# Editing a minibinder against a Hyphomicrobiales nucleotidyltransferase

The starting design is an 81-residue minibinder with two helices joined by a long loop. It lies against its target, a nucleotidyltransferase family protein from Hyphomicrobiales, with the helices near the N-terminal end of the target sequence and the loop reaching across to strands.

Target sequence: MTTFSMIREFADKLERMAACLNKLDEEWMVFGGAALALHGIASHPLKDVDVVLTDAAAVQLNRMFSWENHADRNSDRFRSVFLFRPDFGAVPVELLGGFKVKKNEDWISVDCSDTVSVVVGAQSVFIPTRSRLASIFRLCGREKDLHRARLLAHPR

Starting design: SPMREMTIAILKPIKAVLEYLLERVLMGAGRPLGPVEKGDPPGGLTPEEQAAVTARNSRIARALERIASALERRLERLEAQ

The predicted pose of the binder on its target:
């Protein structure tokens, strides 16, 4: 598969995912490395798509599609009530309901607030504002997350 | 061959620029449009305006993909020699 084919496949999978999620009357947002790319910041390679859902969206999707819930309570940094891995094609997608990140001794909720949209094909895809996305990366605190937060702080 | 190596060295940066442009066209070019509510037209545009943007972006993406495919085939042939 060529690099151009991989870019097209990624965009097509985002569009398919968004077509599904945009049917819900609930908020959602892409974050992580895919959100960097959607902000126009080079982020290689584009390997996966991570999505935060409202609790209501996660419950509704669970009822509609009967996807397996892969939520893992044993992580020392990340927790969610729902984790779905639907198959929209070659690019892995993870949908997180009730997503929380550990900071010191507290679990901090990451919700779908402070978003902007970008167009992918015929669909709106929602991402955090640049400052919100940088805050989420700093909260996650892994070395790769801190690097991504620094990329968001640079001019272009 | 020095000629073959020089041609590859010229074409690879051009390929990288095409990849960047395709990514930008297909994924909204990183232009945040401000807060929107679910169900609003993408980018705050009317449905007619959104259709025109989608059609334009589709045309540009197809043109970039045609150029990129030709370039990729040329590089594959040169690298196979």
């Amino acid at each position: 598969m060529t690099t151009f084919s991989m870019i097209r496949e990624f965009a097509d999978k985002l569009e398919r995912m968004a077509a599904c999620l945009n049917k819900l009357d609930e908020e959602w947002m892409v974050f992580g490395g895919a959100a960097l790319a959607l902000h126009g910041i080079a982020s290689h390679p584009l390997k996966d798509v991570d999505v935060v859902l409202t609790d209501a969206a996660a419950v509704q999707l669970n009822r509609m599609f009967s996807w397996e819930n892969h939520a893992d309570r044993n992580s020392d940094r990340f927790r969610s009530v729902f984790l779905f891995r639907p198959d929209f094609g070659a690019v892995p997608v993870e949908l997180l309901g009730g997503f929380k990140v550990k900071k010191n001794e507290d679990w901090i909720s990451v919700d779908c607030s402070d978003t902007v949209s970008v167009v992918v094909g015929a669909q709106s895809v929602f991402i955090p504002t640049r400052s919100r996305l940088a805050s989420i990366f700093r909260l996650c605190g892994r070395e790769k997350d801190l690097h991504r937060a620094r990329l968001l702080a640079h001019p272009r | 061959s020095p000629m073959r190596e020089m041609t590859i060295a010229i074409l690879k940066p051009i390929k990288a620029v095409l990849e960047y442009l395709l990514e930008r066209v297909l994924m909204g070019a990183g232009r945040p449009l401000g807060p929107v509510e679910k169900g609003d037209p993408p980018g705050g545009l009317t449905p007619e305006e959104q259709a025109a943007v989608t059609a334009r972006n589709s045309r540009i993406a197809r043109a970039l993909e045609r150029i990129a495919s030709a370039l990729e085939r040329r590089l594959e042939r040169l690298e196979a020699q």

The binder's first helix covers target F4, I7 and A11, and sets M27 against target F10 and L38. Its loop touches target V116, V119 and F126. From the second helix, binder E65 forms a salt bridge with target R8.

All structures and binding changes here are computed by a predictive model, not measured. Each mutant is built from, and compared with, the best design so far, called the working design.

## K15I, E23M and M27Q

Given K15I, E23M and M27Q, the mutant is expected to fall short of the starting design in binding the target. Binder K15 originally lies against target F4, and E23 grazes the surface. The mutant cannot be placed reliably, so its contacts are unknown. Polar glutamine may suit M27's hydrophobic site poorly, but no edit is isolated.

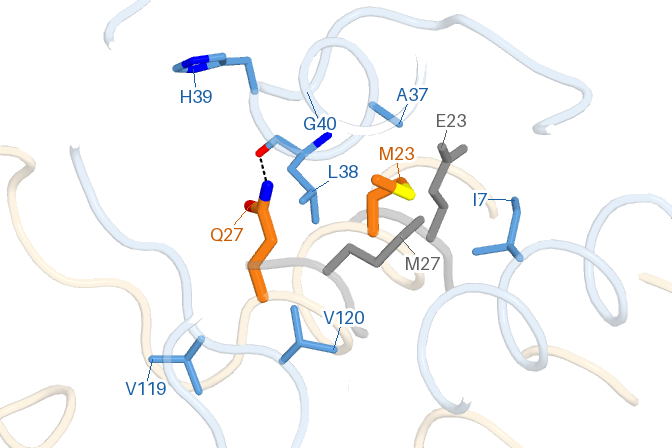
M27Q and E23M, with old side chains in gray, new ones in orange, and target residues including I7, L38 and V120 in blue. Dashes in these pictures mark polar contacts in a single prediction; the text counts only contacts that most of the models share.

## K38R

Following K38R, the target is predicted to be bound about as well as before. Lysine hydrogen-bonds to the backbone of target L21, N22 and L24, whereas arginine bonds to the backbone of target W28 and rests on E27 and F126. Binder V36 loses its contact with target F126. The trade looks even, and K38 stays.

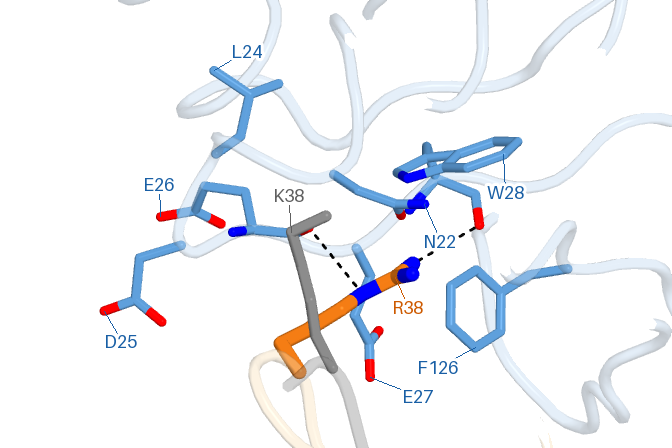
K38R beside target N22, L24, E27, W28 and F126.

## A68G

The A68G mutant is modelled as a far stronger binder than the starting design. Alanine's methyl group presses on target F4, which glycine only brushes. Binder E72 loses its contact with that ring, but E65 now packs against target F4 and R8 and hydrogen-bonds to target S5. Removing the methyl probably lets the second helix settle more snugly. A68G enters the working design.

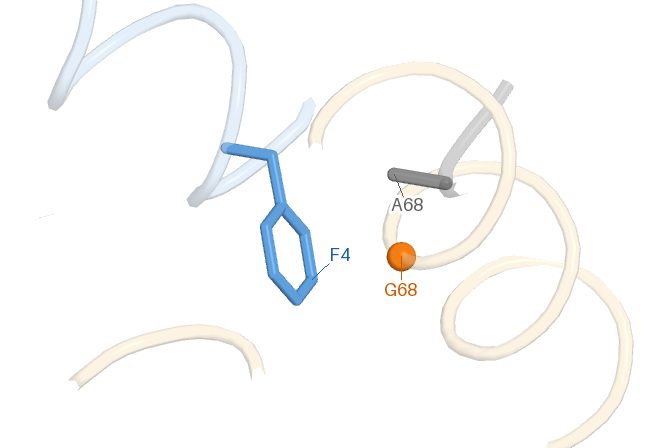
A68G next to target F4.

## L22V

L22V weakens predicted affinity for the target. Valine touches target F4 and I7, as leucine does, but binder L26 loses target I7 and binder E65 loses its bond to target S5. Binder R62 also comes close to the like-charged target R8. The shorter, beta-branched side chain may seat the helices less well, and L22 stays.

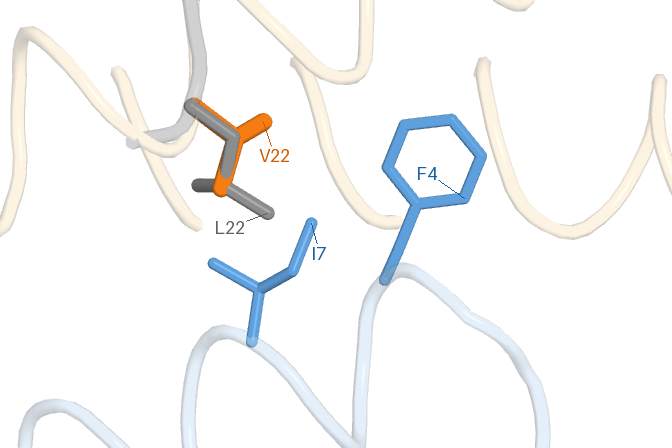
L22V against target F4 and I7.

## E23L, G28L and L64A

With E23L, G28L and L64A, the mutant is expected to fall far short of the working design in binding. L23 keeps glutamate's contact with target I7 but cannot make its hydrogen bond to target H44, and binder E19 slips off target I7. Binder positions 28 and 64 only skim the target before and after. The lost bond may contribute, though the edits cannot be separated, and all are dropped.

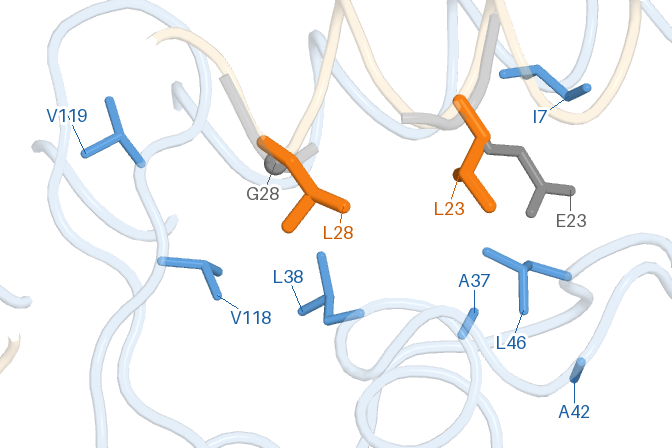
E23L and G28L near target I7, L38, V118 and V119.

## E19K, E23W and L26F

Following E19K, E23W and L26F, the target is predicted to be bound worse than by the working design. K19 hydrogen-bonds to target T3 where glutamate packs against it, and F26 keeps leucine's contacts with target I7, R8 and A11. W23 trades the bond to target H44 for packing on target F10 and A37. The added bulk apparently does not pay, although the contacts offer no clear cause.

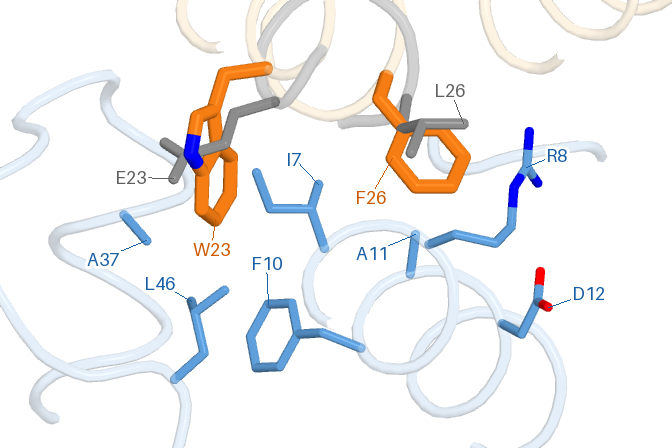
L26F and E23W among target I7, R8, F10, A11 and A37.

## K15H, E65L and E72L

The K15H, E65L and E72L mutant is computed to be a far weaker binder, and no dependable bound structure emerges. In the working design, K15 touches target F4, E65 bonds with target S5 and R8, and E72 hydrogen-bonds to target T3. Leucine side chains can make neither salt bridges nor hydrogen bonds, a plausible reason for the drop, though K15H may also play a part.

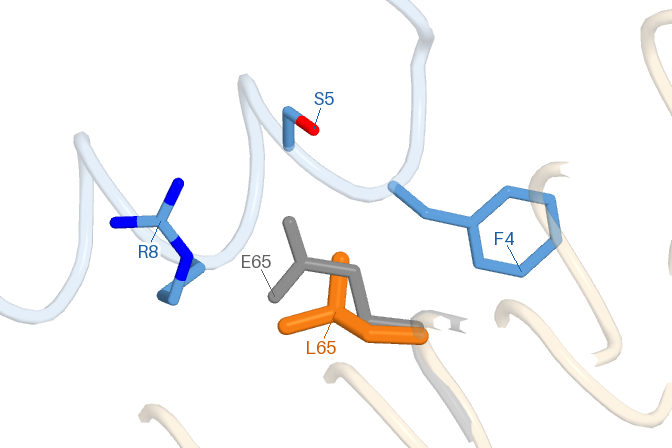
E65L near target F4, S5 and R8, with the mutant laid onto the earlier design's pose.

## G28R, L64V and G68E

Together, G28R, L64V and G68E sharply weaken predicted affinity. Beforehand, binder G28 lightly touches target V119, while L64 and G68 graze target F4. Where the mutant sits is uncertain. Since even alanine fares much worse than glycine at position 68, glutamate may well crowd the target's ring, but the other edits could share the blame.

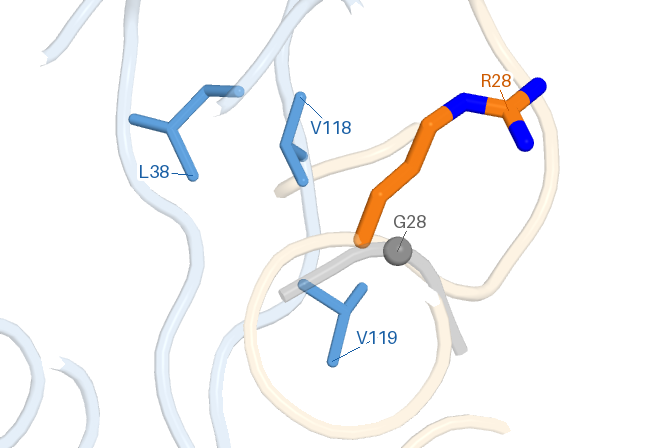
G28R beside target L38, V118 and V119.

## E19N

Given E19N, the mutant is expected to roughly equal the working design in binding the target. Asparagine keeps glutamate's packing on target F4 and I7, and meets target T3 through a hydrogen bond instead of packing. Binder R73 picks up target T2. A negative charge seems unnecessary here, and the working design is unchanged.

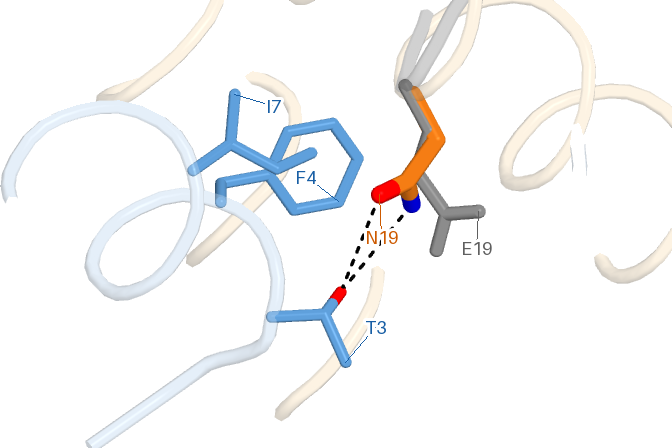
E19N with target T3, F4 and I7.

## G34P

Following G34P, the target is predicted to be bound better than by the working design. Glycine has no lasting contact, whereas the backbone of P34 hydrogen-bonds to target S117. Its neighbours engage too: binder G30 and L33 pair backbone to backbone with target L38 and S117 respectively, and binder P32 rests on target V116. Proline restricts backbone motion and probably holds the loop in a shape that fits the strand. G34P is carried forward.

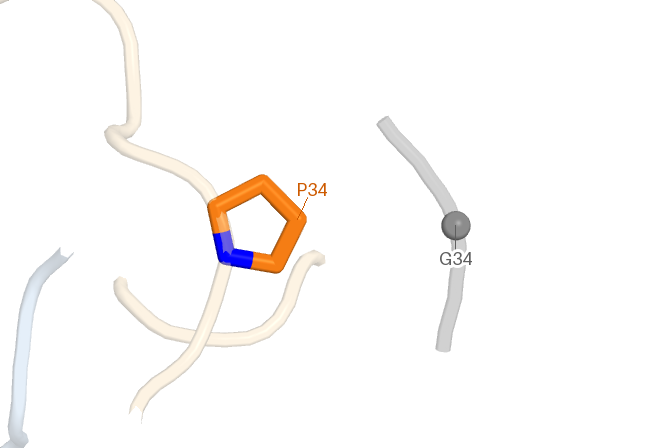
G34P, with the old binder laid onto the new pose and no target residue near enough to draw.

## E19N, Y20R and S58E

The E19N, Y20R and S58E mutant is modelled as a stronger binder than the working design. N19 again hydrogen-bonds to target T3, and position 20 has no steady contact either way. E58 forms a salt bridge with target R8 where serine has no partner. Binder V36 regains target F126, while binder E65 gives up target F4 and S5.

Because E19N alone makes little difference in the earlier design, the new salt bridge is a tempting explanation, but no mutant tests it separately. All three edits join the working design.

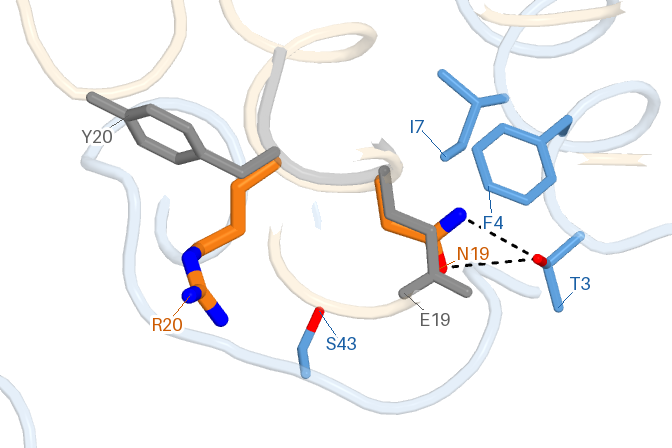
E19N and Y20R with target T3, F4, I7 and S43.

## L26I, P35L and Q50I

Combining L26I, P35L and Q50I greatly weakens predicted affinity. I26 keeps target R8 and A11 but loses I7, L35 keeps target F126 but loses T115, and I50 lacks glutamine's faint touch on target V119 and G121. The backbone bonds from binder G30 and P34 also vanish, suggesting a displaced loop. None of these edits is kept.

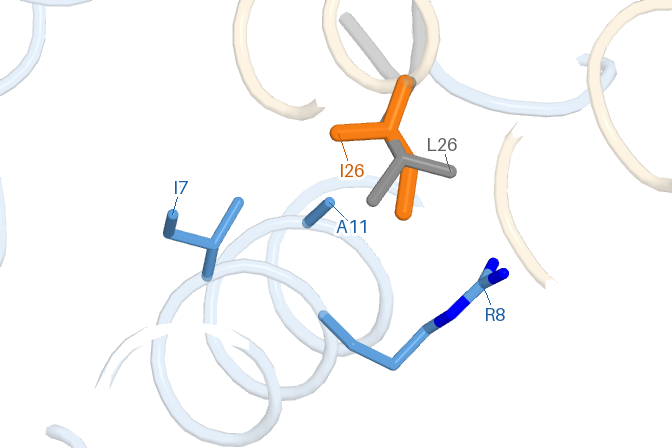
L26I against target I7, R8 and A11.

## G30E, P34S and L64S

Given G30E, P34S and L64S, the mutant is expected to fall far below the working design in binding. Binder positions 30 and 34 lose their backbone bonds to target L38 and S117, while S64, like leucine, grazes target F4. Binder A29 and P32 lose their packing too, and a new backbone bond from binder G28 to target V119 seems insufficient compensation. Replacing the glycine and proline probably changes the loop's preferred shape.

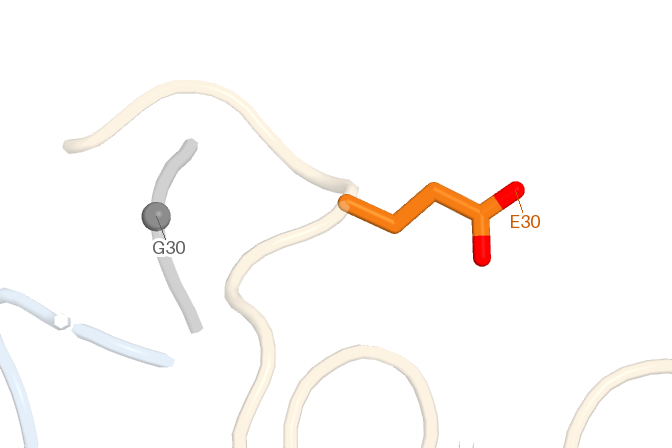
G30E, with the old binder laid onto the new pose and no target residue within drawing range.

## E65D

Following E65D, the target is predicted to be bound far worse than by the working design. Glutamate packs against target R8 and forms a salt bridge with it, but aspartate hardly reaches it. Binder N19 also loses its bond to target T3, and binder S69 its packing on target T2. The charge is the same and the side chain one methylene shorter, so reach appears to matter. E65 stays.

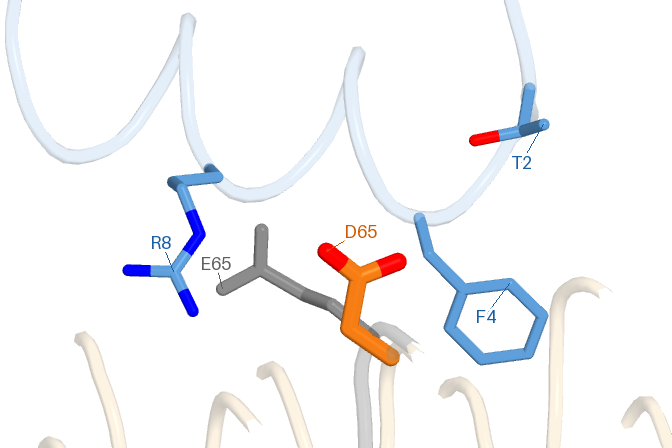
E65D near target T2, F4 and R8.

## M27I

The M27I mutant is computed to be the weaker binder. Both side chains touch target F10, A11, L38 and V120, but with isoleucine, binder A29 loses target L38 and binder V36 loses target F126. Flexible, unbranched methionine may fill this site without disturbing the adjoining loop, and it is retained.

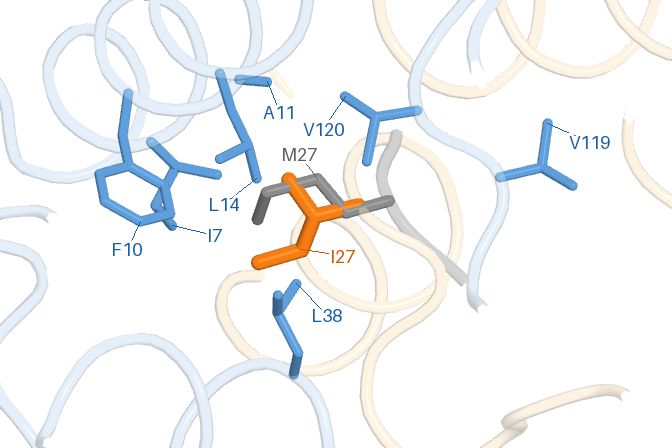
M27I among target F10, A11, L38 and V120.

## L22F, P34Q and K38S

L22F, P34Q and K38S together greatly weaken predicted affinity. F22 keeps leucine's contacts with target F4 and I7 and adds target R8. However, Q34 lacks proline's bond to target S117, and S38 lacks the bond that lysine now makes to the backbone of target E26. Binder G30 also lets go of target L38. A loosened loop is a reasonable inference, though the larger F22 may contribute.

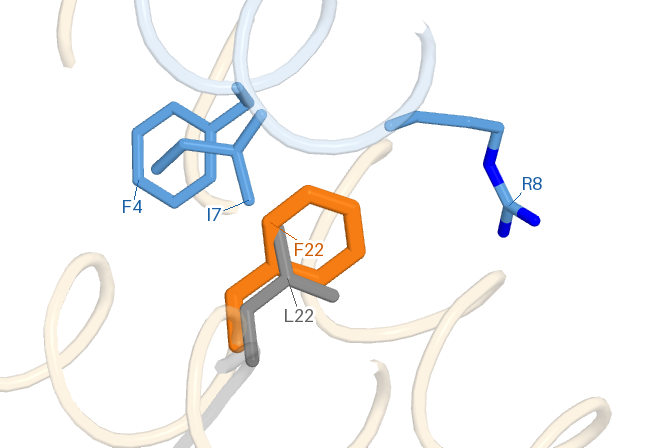
L22F against target F4, I7 and R8.

## The design with E19N, Y20R, G34P, S58E and A68G

The best design overall carries these five edits. It is predicted to bind far better than the start, with a confidently modelled interface.

Final design: SPMREMTIAILKPIKAVLNRLLERVLMGAGRPLPPVEKGDPPGGLTPEEQAAVTARNERIARALERIGSALERRLERLEAQ

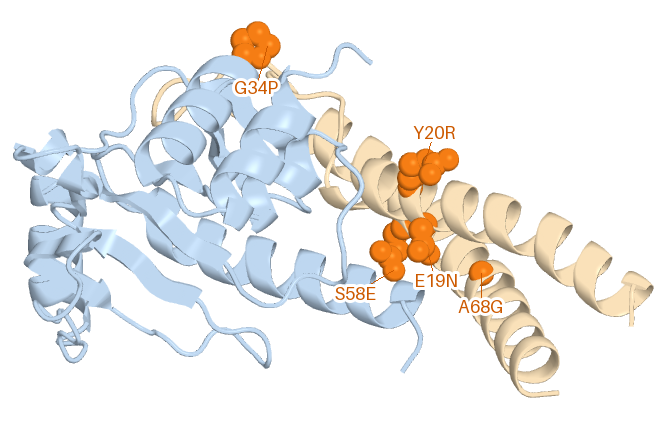
The final complex, with the target in pale blue, the binder in pale orange and side chains that differ from the start as orange spheres.

## What this target wants from a binder

On the binder's first helix, the predictions favor hydrophobic side chains of a particular shape: L22 and L26 over the patch formed by target F4, I7 and A11, and M27 against target F10, L38 and V120. Beta-branched replacements fare worse alone at positions 22 and 27, and in combination at 26. Binder position 19 accepts glutamate or asparagine.

On the second helix, they favor glycine at 68, leaving room for target F4, and glutamate's full length at 65 to reach target R8. Binder E58 also pairs with that arginine and E72 bonds to target T3, although neither is tested alone.

In the loop, they favor proline at 34, with backbone bonds to target L38 and S117, while binder position 38 tolerates lysine or arginine in the starting design. The changes to avoid are adding bulk at binder position 68, shortening or removing the acid at 65, and probably replacing G30, P34 or P35, since every combination that does so is predicted to bind far worse.